User: The target is a DUF4253 domain-containing protein from Gammaproteobacteria, or possibly one domain of it.

Target sequence: MNEFDIIKEKKTNGANYDLSSEDIINKLIDWNSKYGVSISHVDHNRFEISFTTLPDNLEALAQDIYSFCPDIIEQGYGCLDEMIEMFEESEQLIPDSIKEQIEGVDLNDDGYGLKVLQNVMSKDKKLVLWWD

Starting minibinder: KKKKREEKKEKRKTFIKGAFSEVLEKIENDKTFTKEEMKKIINKLIDILAIAGLNSNFIEFVIDILIEFLEQQLKKKKQ

The predicted pose of the binder on its target:
Amino acid sequence: MNEFDIIKEKKTNGANYDLSSEDIINKLIDWNSKYGVSISHVDHNRFEISFTTLPDNLEALAQDIYSFCPDIIEQGYGCLDEMIEMFEESEQLIPDSIKEQIEGVDLNDDGYGLKVLQNVMSKDKKLVLWWD
Amino acid sequence: KKKKREEKKEKRKTFIKGAFSEVLEKIENDKTFTKEEMKKIINKLIDILAIAGLNSNFIEFVIDILIEFLEQQLKKKKQ
Repeated sequence: MNEFDIIKEKKTNGANYDLSSEDIINKLIDWNSKYGVSISHVDHNRFEISFTTLPDNLEALAQDIYSFCPDIIEQGYGCLDEMIEMFEESEQLIPDSIKEQIEGVDLNDDGYGLKVLQNVMSKDKKLVLWWD
Repeated sequence: KKKKREEKKEKRKTFIKGAFSEVLEKIENDKTFTKEEMKKIINKLIDILAIAGLNSNFIEFVIDILIEFLEQQLKKKKQ
């Protein structure tokens, strides 16, 4: 009946952030009504999400995603400055995907991870969400 | 709460540097580096991370970046 019942079956949750499986399902229903979403690779604390339609301005959606799933910034796209430093200290070129993700992004800006997220969404319409 | 966040940040830095050093060492020492050897490096990194207590999703994020780096280096070596 509900296309997101797999979340219940897998007991997917973000307990460290006080998110229940029901909270996740409700969020997915809301996003589905606005953008059209599908999910895949569902596990106990992660899943992949694909958006059918995205708004022209991604700032509000990126903030909504960050509020819902802080880890993809805090332990993901907001950590790219550390990884880039590592490549540079070893005199290695950064991977092409990182170059694309940070295009036009000021890595000295405390909120840079949200801008990286917008770049990723504009190219793929697909994300992995997780709560560790 | 803030101390836990900084401690987590230091663990993450240590992991990233260690994983990258393993990858670089393999690339420099092995002229016939293959996809099978890449899988071995990935599995070794996963085992090390399980011992270090880092979360699997952060590990996956870092490993995906390192796999892309490895694939780029393999293309360079094979011409």

All structures and binding changes here are computational predictions, not laboratory measurements.

What does I65D do to the binder?

Expert: Computed binding goes down sharply. Ile65, on the binder's third helix, packs against the target's Met83, Phe87 and Ile98, whereas the aspartate variant has no reliable pose. Burying a charge among these nonpolar side chains is probably too costly. The starting design stays the baseline.

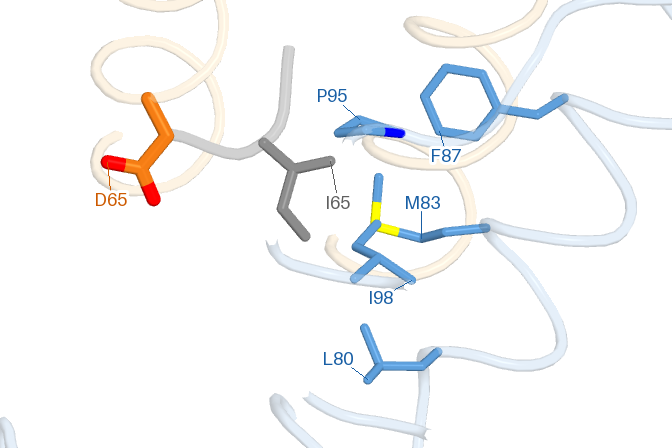
I65D overlaid on the earlier pose, with the old side chain gray, the new one orange, and target residues including Met83, Phe87 and Ile98 blue. Throughout, dashed lines are the polar contacts of just the one model drawn; the discussion ignores those that don't recur across predictions.

User: What about F69L?

Expert: It is predicted to weaken binding and is dropped. Phe69, one helical turn further along, rests on the target's Phe87 and Gln92. With leucine, the binder cannot be placed with confidence. Leucine is still hydrophobic, so the ring's broad, flat surface may be what matters.

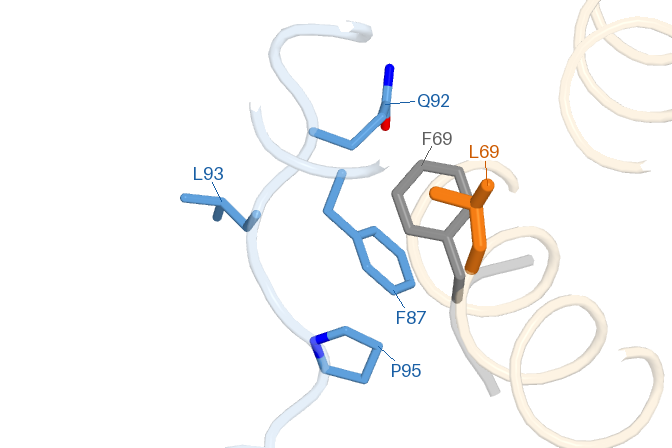
F69L beside target residues Phe87, Gln92, Leu93 and Pro95.

User: And K13R?

Expert: Computed binding is essentially unchanged, so lysine stays. Lys13, on the first helix, lies against the target's Glu82. Arginine keeps that contact and adds a salt bridge to it, but such pairs often contribute little when water competes for both charges.

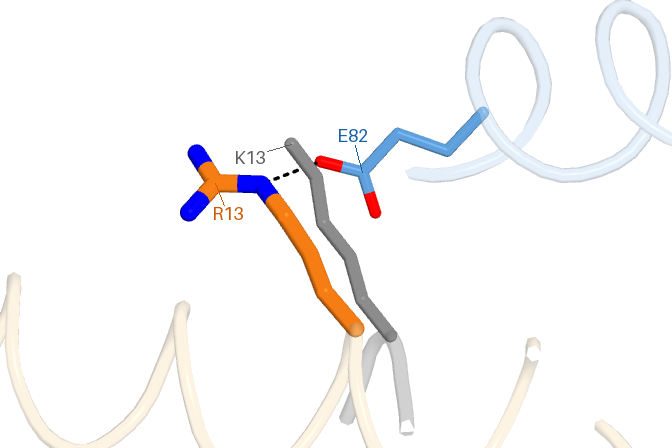
K13R with the target's Glu82.

User: How does F20L fare?

Expert: The predicted effect is positive, and F20L enters the baseline. Phe20, also on the first helix, packs on the target's Met86, Phe87 and Ser90, while leucine keeps Phe87 and Ser90. Elsewhere, the binder's Lys9 reaches the target's Glu82, and Lys13 gains Met86 and a salt bridge to Glu85, although the binder's Asn57 loses touch with the target's Asn45 and Arg46. The smaller side chain may let the first helix settle more favorably.

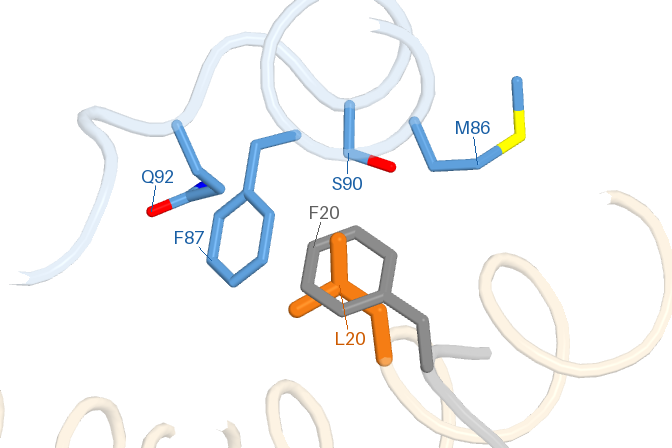
F20L with the target's Met86, Phe87, Ser90 and Gln92.

User: What happens with L20V?

Expert: This mutation is predicted to impair binding severely, so leucine remains. Valine still touches the target's Phe87 but no longer Ser90. The binder's Ile65 and Leu66 also lose Phe87, and its Lys17 loses a salt bridge to the target's Glu89. Valine may be too short to support the surrounding packing, and its branching near the backbone suits a helix less well.

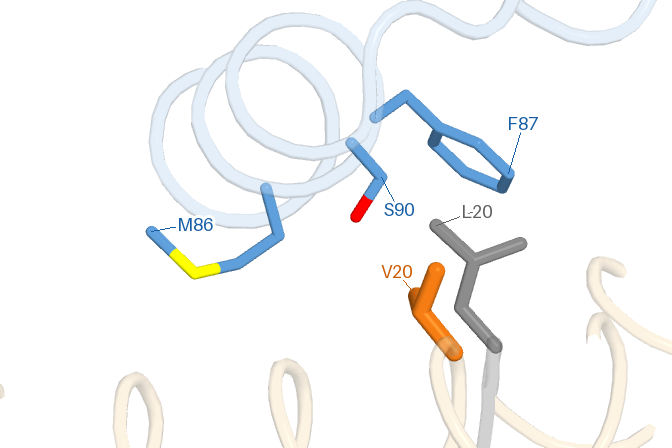
L20V near the target's Met86, Phe87 and Ser90.

User: What does F33I do?

Expert: Computed binding goes up, and the mutation is carried forward. Position 33 lies in a binder loop, where neither residue touches the target consistently. The binder's Ile65 actually loses the target's Phe87, and its Glu68 loses Pro95, so the contacts do not explain the gain.

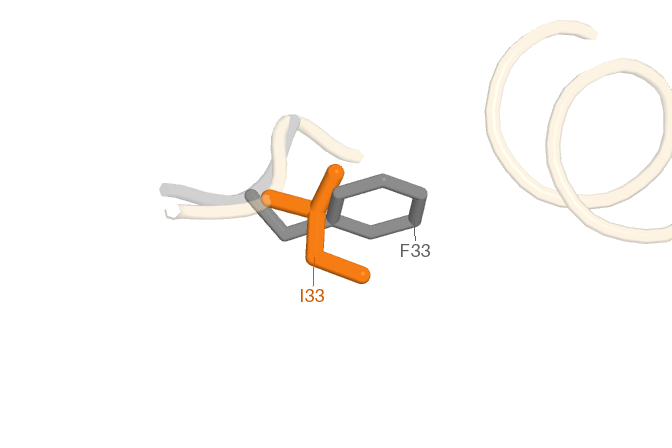
F33I, with no target residue close enough to be drawn.

User: And L20F on this baseline?

Expert: The predicted effect is negative, and Leu20 is kept. Leucine now touches only the target's Phe87, whereas phenylalanine also reaches Met86, Ser90 and Gln92, and the third helix gains some packing. However, the binder's Lys9 and Lys13 leave the target's Glu82, and Lys13 loses its salt bridge to Glu85. This roughly mirrors F20L, suggesting that the ring's bulk costs contacts further along the first helix.

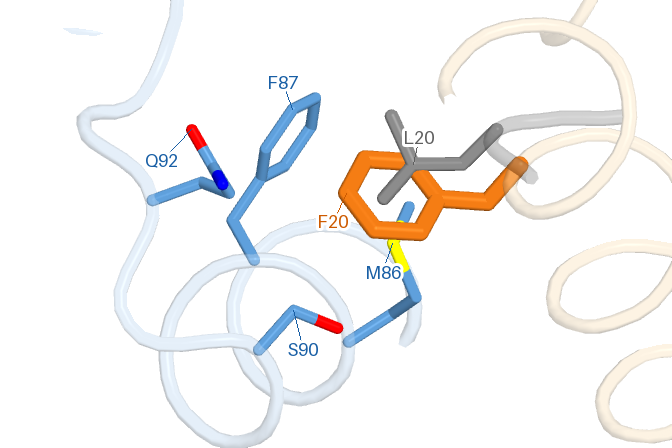
L20F with the target's Met86, Phe87, Ser90 and Gln92.

User: What about E68Y?

Expert: It is predicted to weaken binding greatly and is set aside. Glu68, on the third helix, hydrogen-bonds to the target's Ser97, and the tyrosine variant finds no convincing placement. A bulky ring probably cannot reproduce the way a flexible carboxylate accepts that bond.

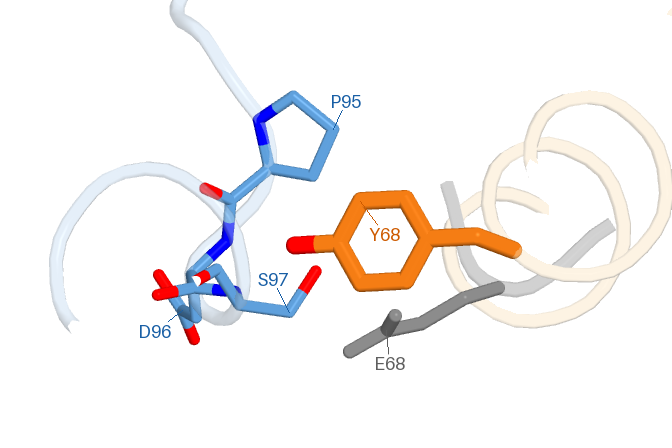
E68Y overlaid on the earlier pose, beside the target's Pro95, Asp96 and Ser97.

User: How does I16S turn out?

Expert: Computed binding goes down steeply, so isoleucine stays. From the first helix, Ile16 packs against the target's Glu82, Met83 and Met86, but serine reaches only Met86. The binder's Lys13 and Lys17 lose packing too, and new hydrogen bonds from its Asn57 to the target's Asp132 do not compensate. Small, polar serine likely leaves a gap against the methionines.

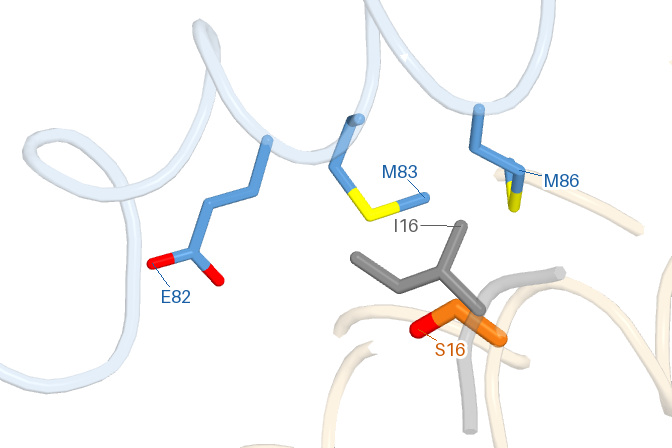
I16S with the target's Glu82, Met83 and Met86.

User: What does N55S do?

Expert: It is predicted to improve binding and joins the baseline. Asn55, in the loop before the third helix, touches the target's Gln75 and hydrogen-bonds to Asp132. Serine gives up Gln75 but keeps that bond. The binder's Asn57 gains a hydrogen bond to Asp132, while its Ser56 loses a backbone one and its Phe58 leaves the target's Cys79. The polar network around Asp132 may be better arranged, though these trades leave the cause uncertain.

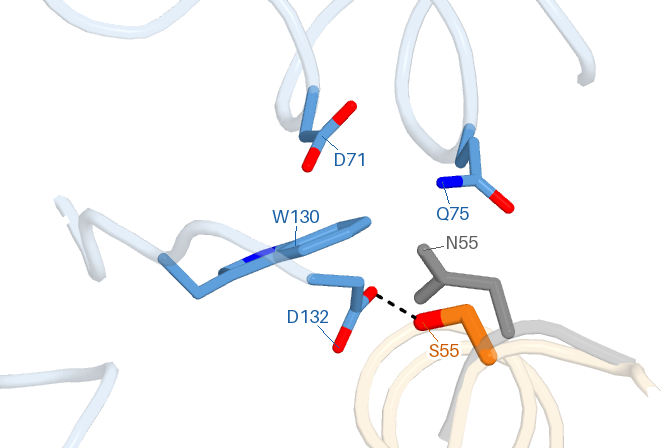
N55S among the target's Asp71, Gln75, Trp130 and Asp132.

User: And L20Q?

Expert: The predicted effect is strongly negative, and the baseline stands. Glutamine trades leucine's contact with the target's Phe87 for packing on Met86 and a hydrogen bond to Ser90. The binder's Lys13 loses the target's Glu82 and Met86, and its Lys17 loses the Glu89 salt bridge. A polar bond seems a poor substitute for hydrophobic packing here.

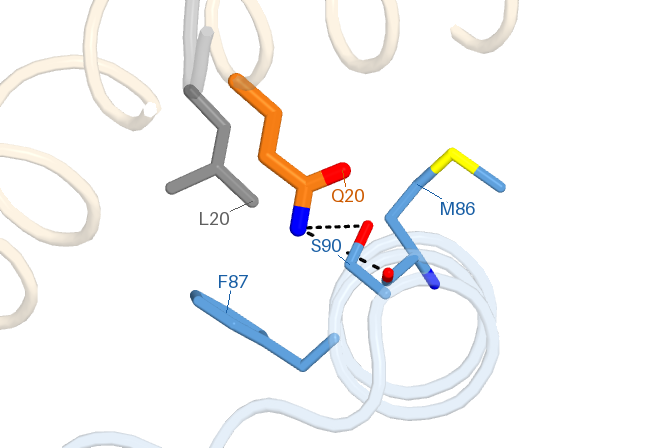
L20Q next to the target's Met86, Phe87 and Ser90.

User: What happens with F69R?

Expert: This step is predicted to impair binding heavily and is discarded. In the baseline, Phe69 covers the target's Phe87, Gln92 and Pro95, while arginine yields no dependable pose. A charge likely suits this mostly nonpolar patch poorly, and, like leucine, arginine lacks the aromatic ring.

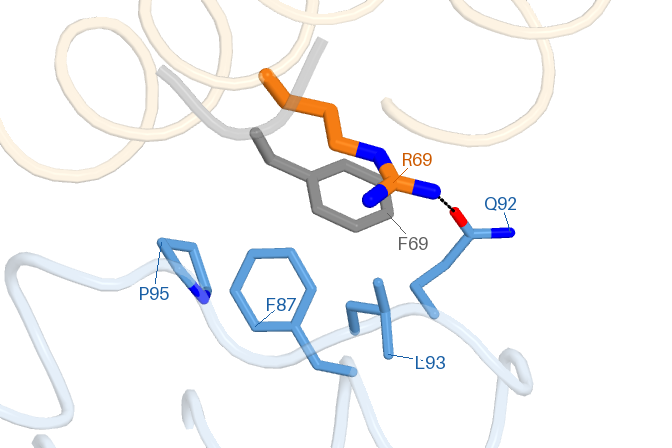
F69R with the target's Phe87, Gln92, Leu93 and Pro95.

User: How about L24A?

Expert: Computed binding holds about level, and leucine is retained. Leu24, on the first helix, packs on the target's Gln92, which alanine only grazes. The binder's Leu66 also loses the target's Phe87, and its Phe69 loses Pro95, at no clear cost. Position 24 appears peripheral.

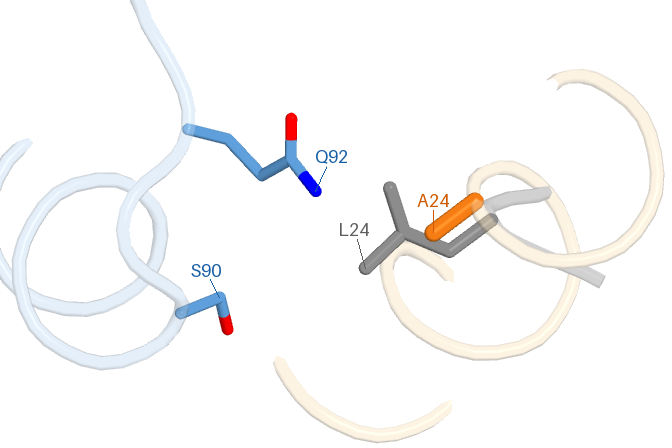
L24A near the target's Ser90 and Gln92.

User: What does L66S do?

Expert: It is predicted to weaken binding drastically, so it is left out. Leu66, on the third helix, touches the target's Phe87, and with serine no trustworthy complex emerges. Since that contact vanished harmlessly with L24A, leucine may also matter for supporting the binder's own helices.

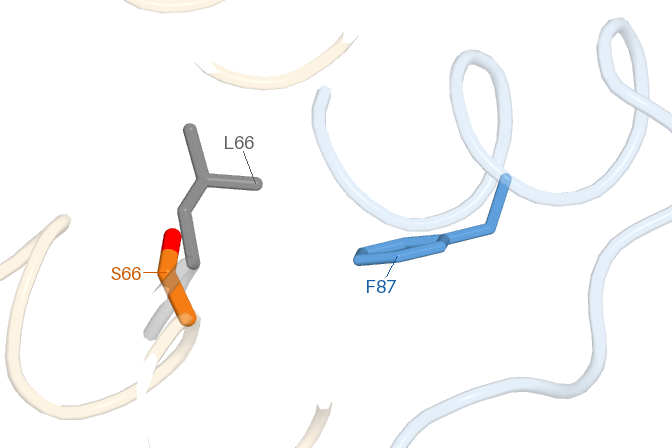
L66S beside the target's Phe87.

User: And S55V?

Expert: Computed binding goes down a long way, and serine stays. Ser55 hydrogen-bonds to the target's Asp132, whereas the valine variant has no well-defined pose. A branched, nonpolar side chain may sit badly against that carboxylate or strain the loop.

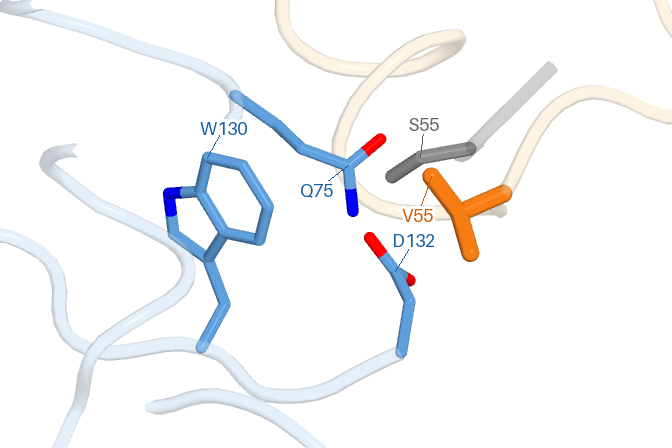
S55V overlaid on the earlier pose, near the target's Gln75, Trp130 and Asp132.

User: What about S55Q?

Expert: The predicted effect is neutral, so the baseline keeps serine. Glutamine packs on the target's Gln75 and Asp132 without serine's hydrogen bond, and the binder's Phe58 regains the target's Cys79. Neither small size nor that bond seems essential, then. Polarity is what the tolerated residues share, though it does not explain why asparagine trails serine.

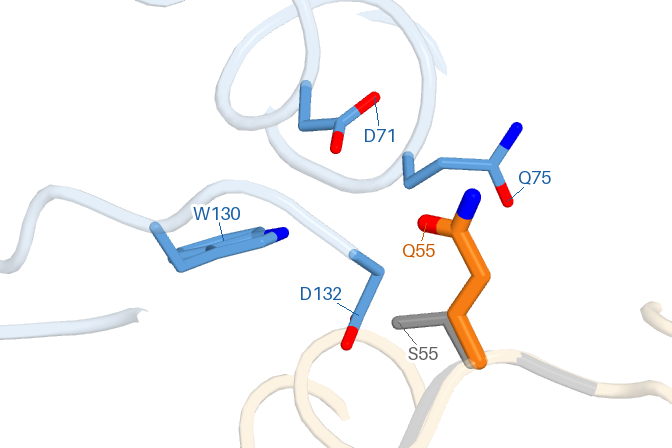
S55Q among the target's Asp71, Gln75, Trp130 and Asp132.

User: Which design is best overall?

Expert: The one carrying F20L/F33I/N55S. It is predicted to strengthen binding greatly over the start, and its interface is modelled with confidence.

Its sequence: KKKKREEKKEKRKTFIKGALSEVLEKIENDKTITKEEMKKIINKLIDILAIAGLSSNFIEFVIDILIEFLEQQLKKKKQ

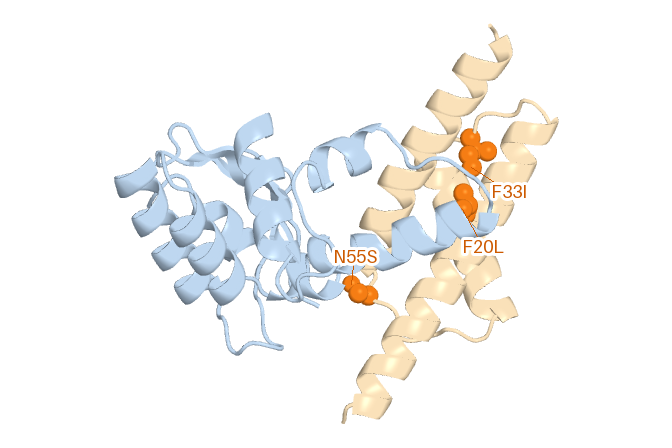
The final complex, with the target pale blue, the binder pale orange and the F20L/F33I/N55S side chains as orange spheres.

User: What does this target want from a binder?

Expert: The predictions favor hydrophobic cover for the target's Met83, Met86, Phe87 and Ile98, supplied by the binder's Ile16, Leu20, Ile65, Leu66 and Phe69. Shape matters as well: leucine does better than phenylalanine or valine at position 20, and phenylalanine better than leucine at 69.

Around that patch, they favor binder Glu68 hydrogen-bonding to the target's Ser97, and serine or glutamine at binder position 55 beside the target's Asp132. Isoleucine is preferred to phenylalanine at binder position 33, for unclear reasons, while position 13 accepts arginine and 24 accepts alanine. The binder's Phe61 on the target's Tyr77 and Leu80, and its salt bridges from Arg12 to Glu82 and Glu60 to Arg46, appear in both the starting and final designs but are untested.

The predictions argue against polar or charged side chains at the binder's hydrophobic positions 16, 20, 65, 66 and 69, and against tyrosine at 68 or valine at 55.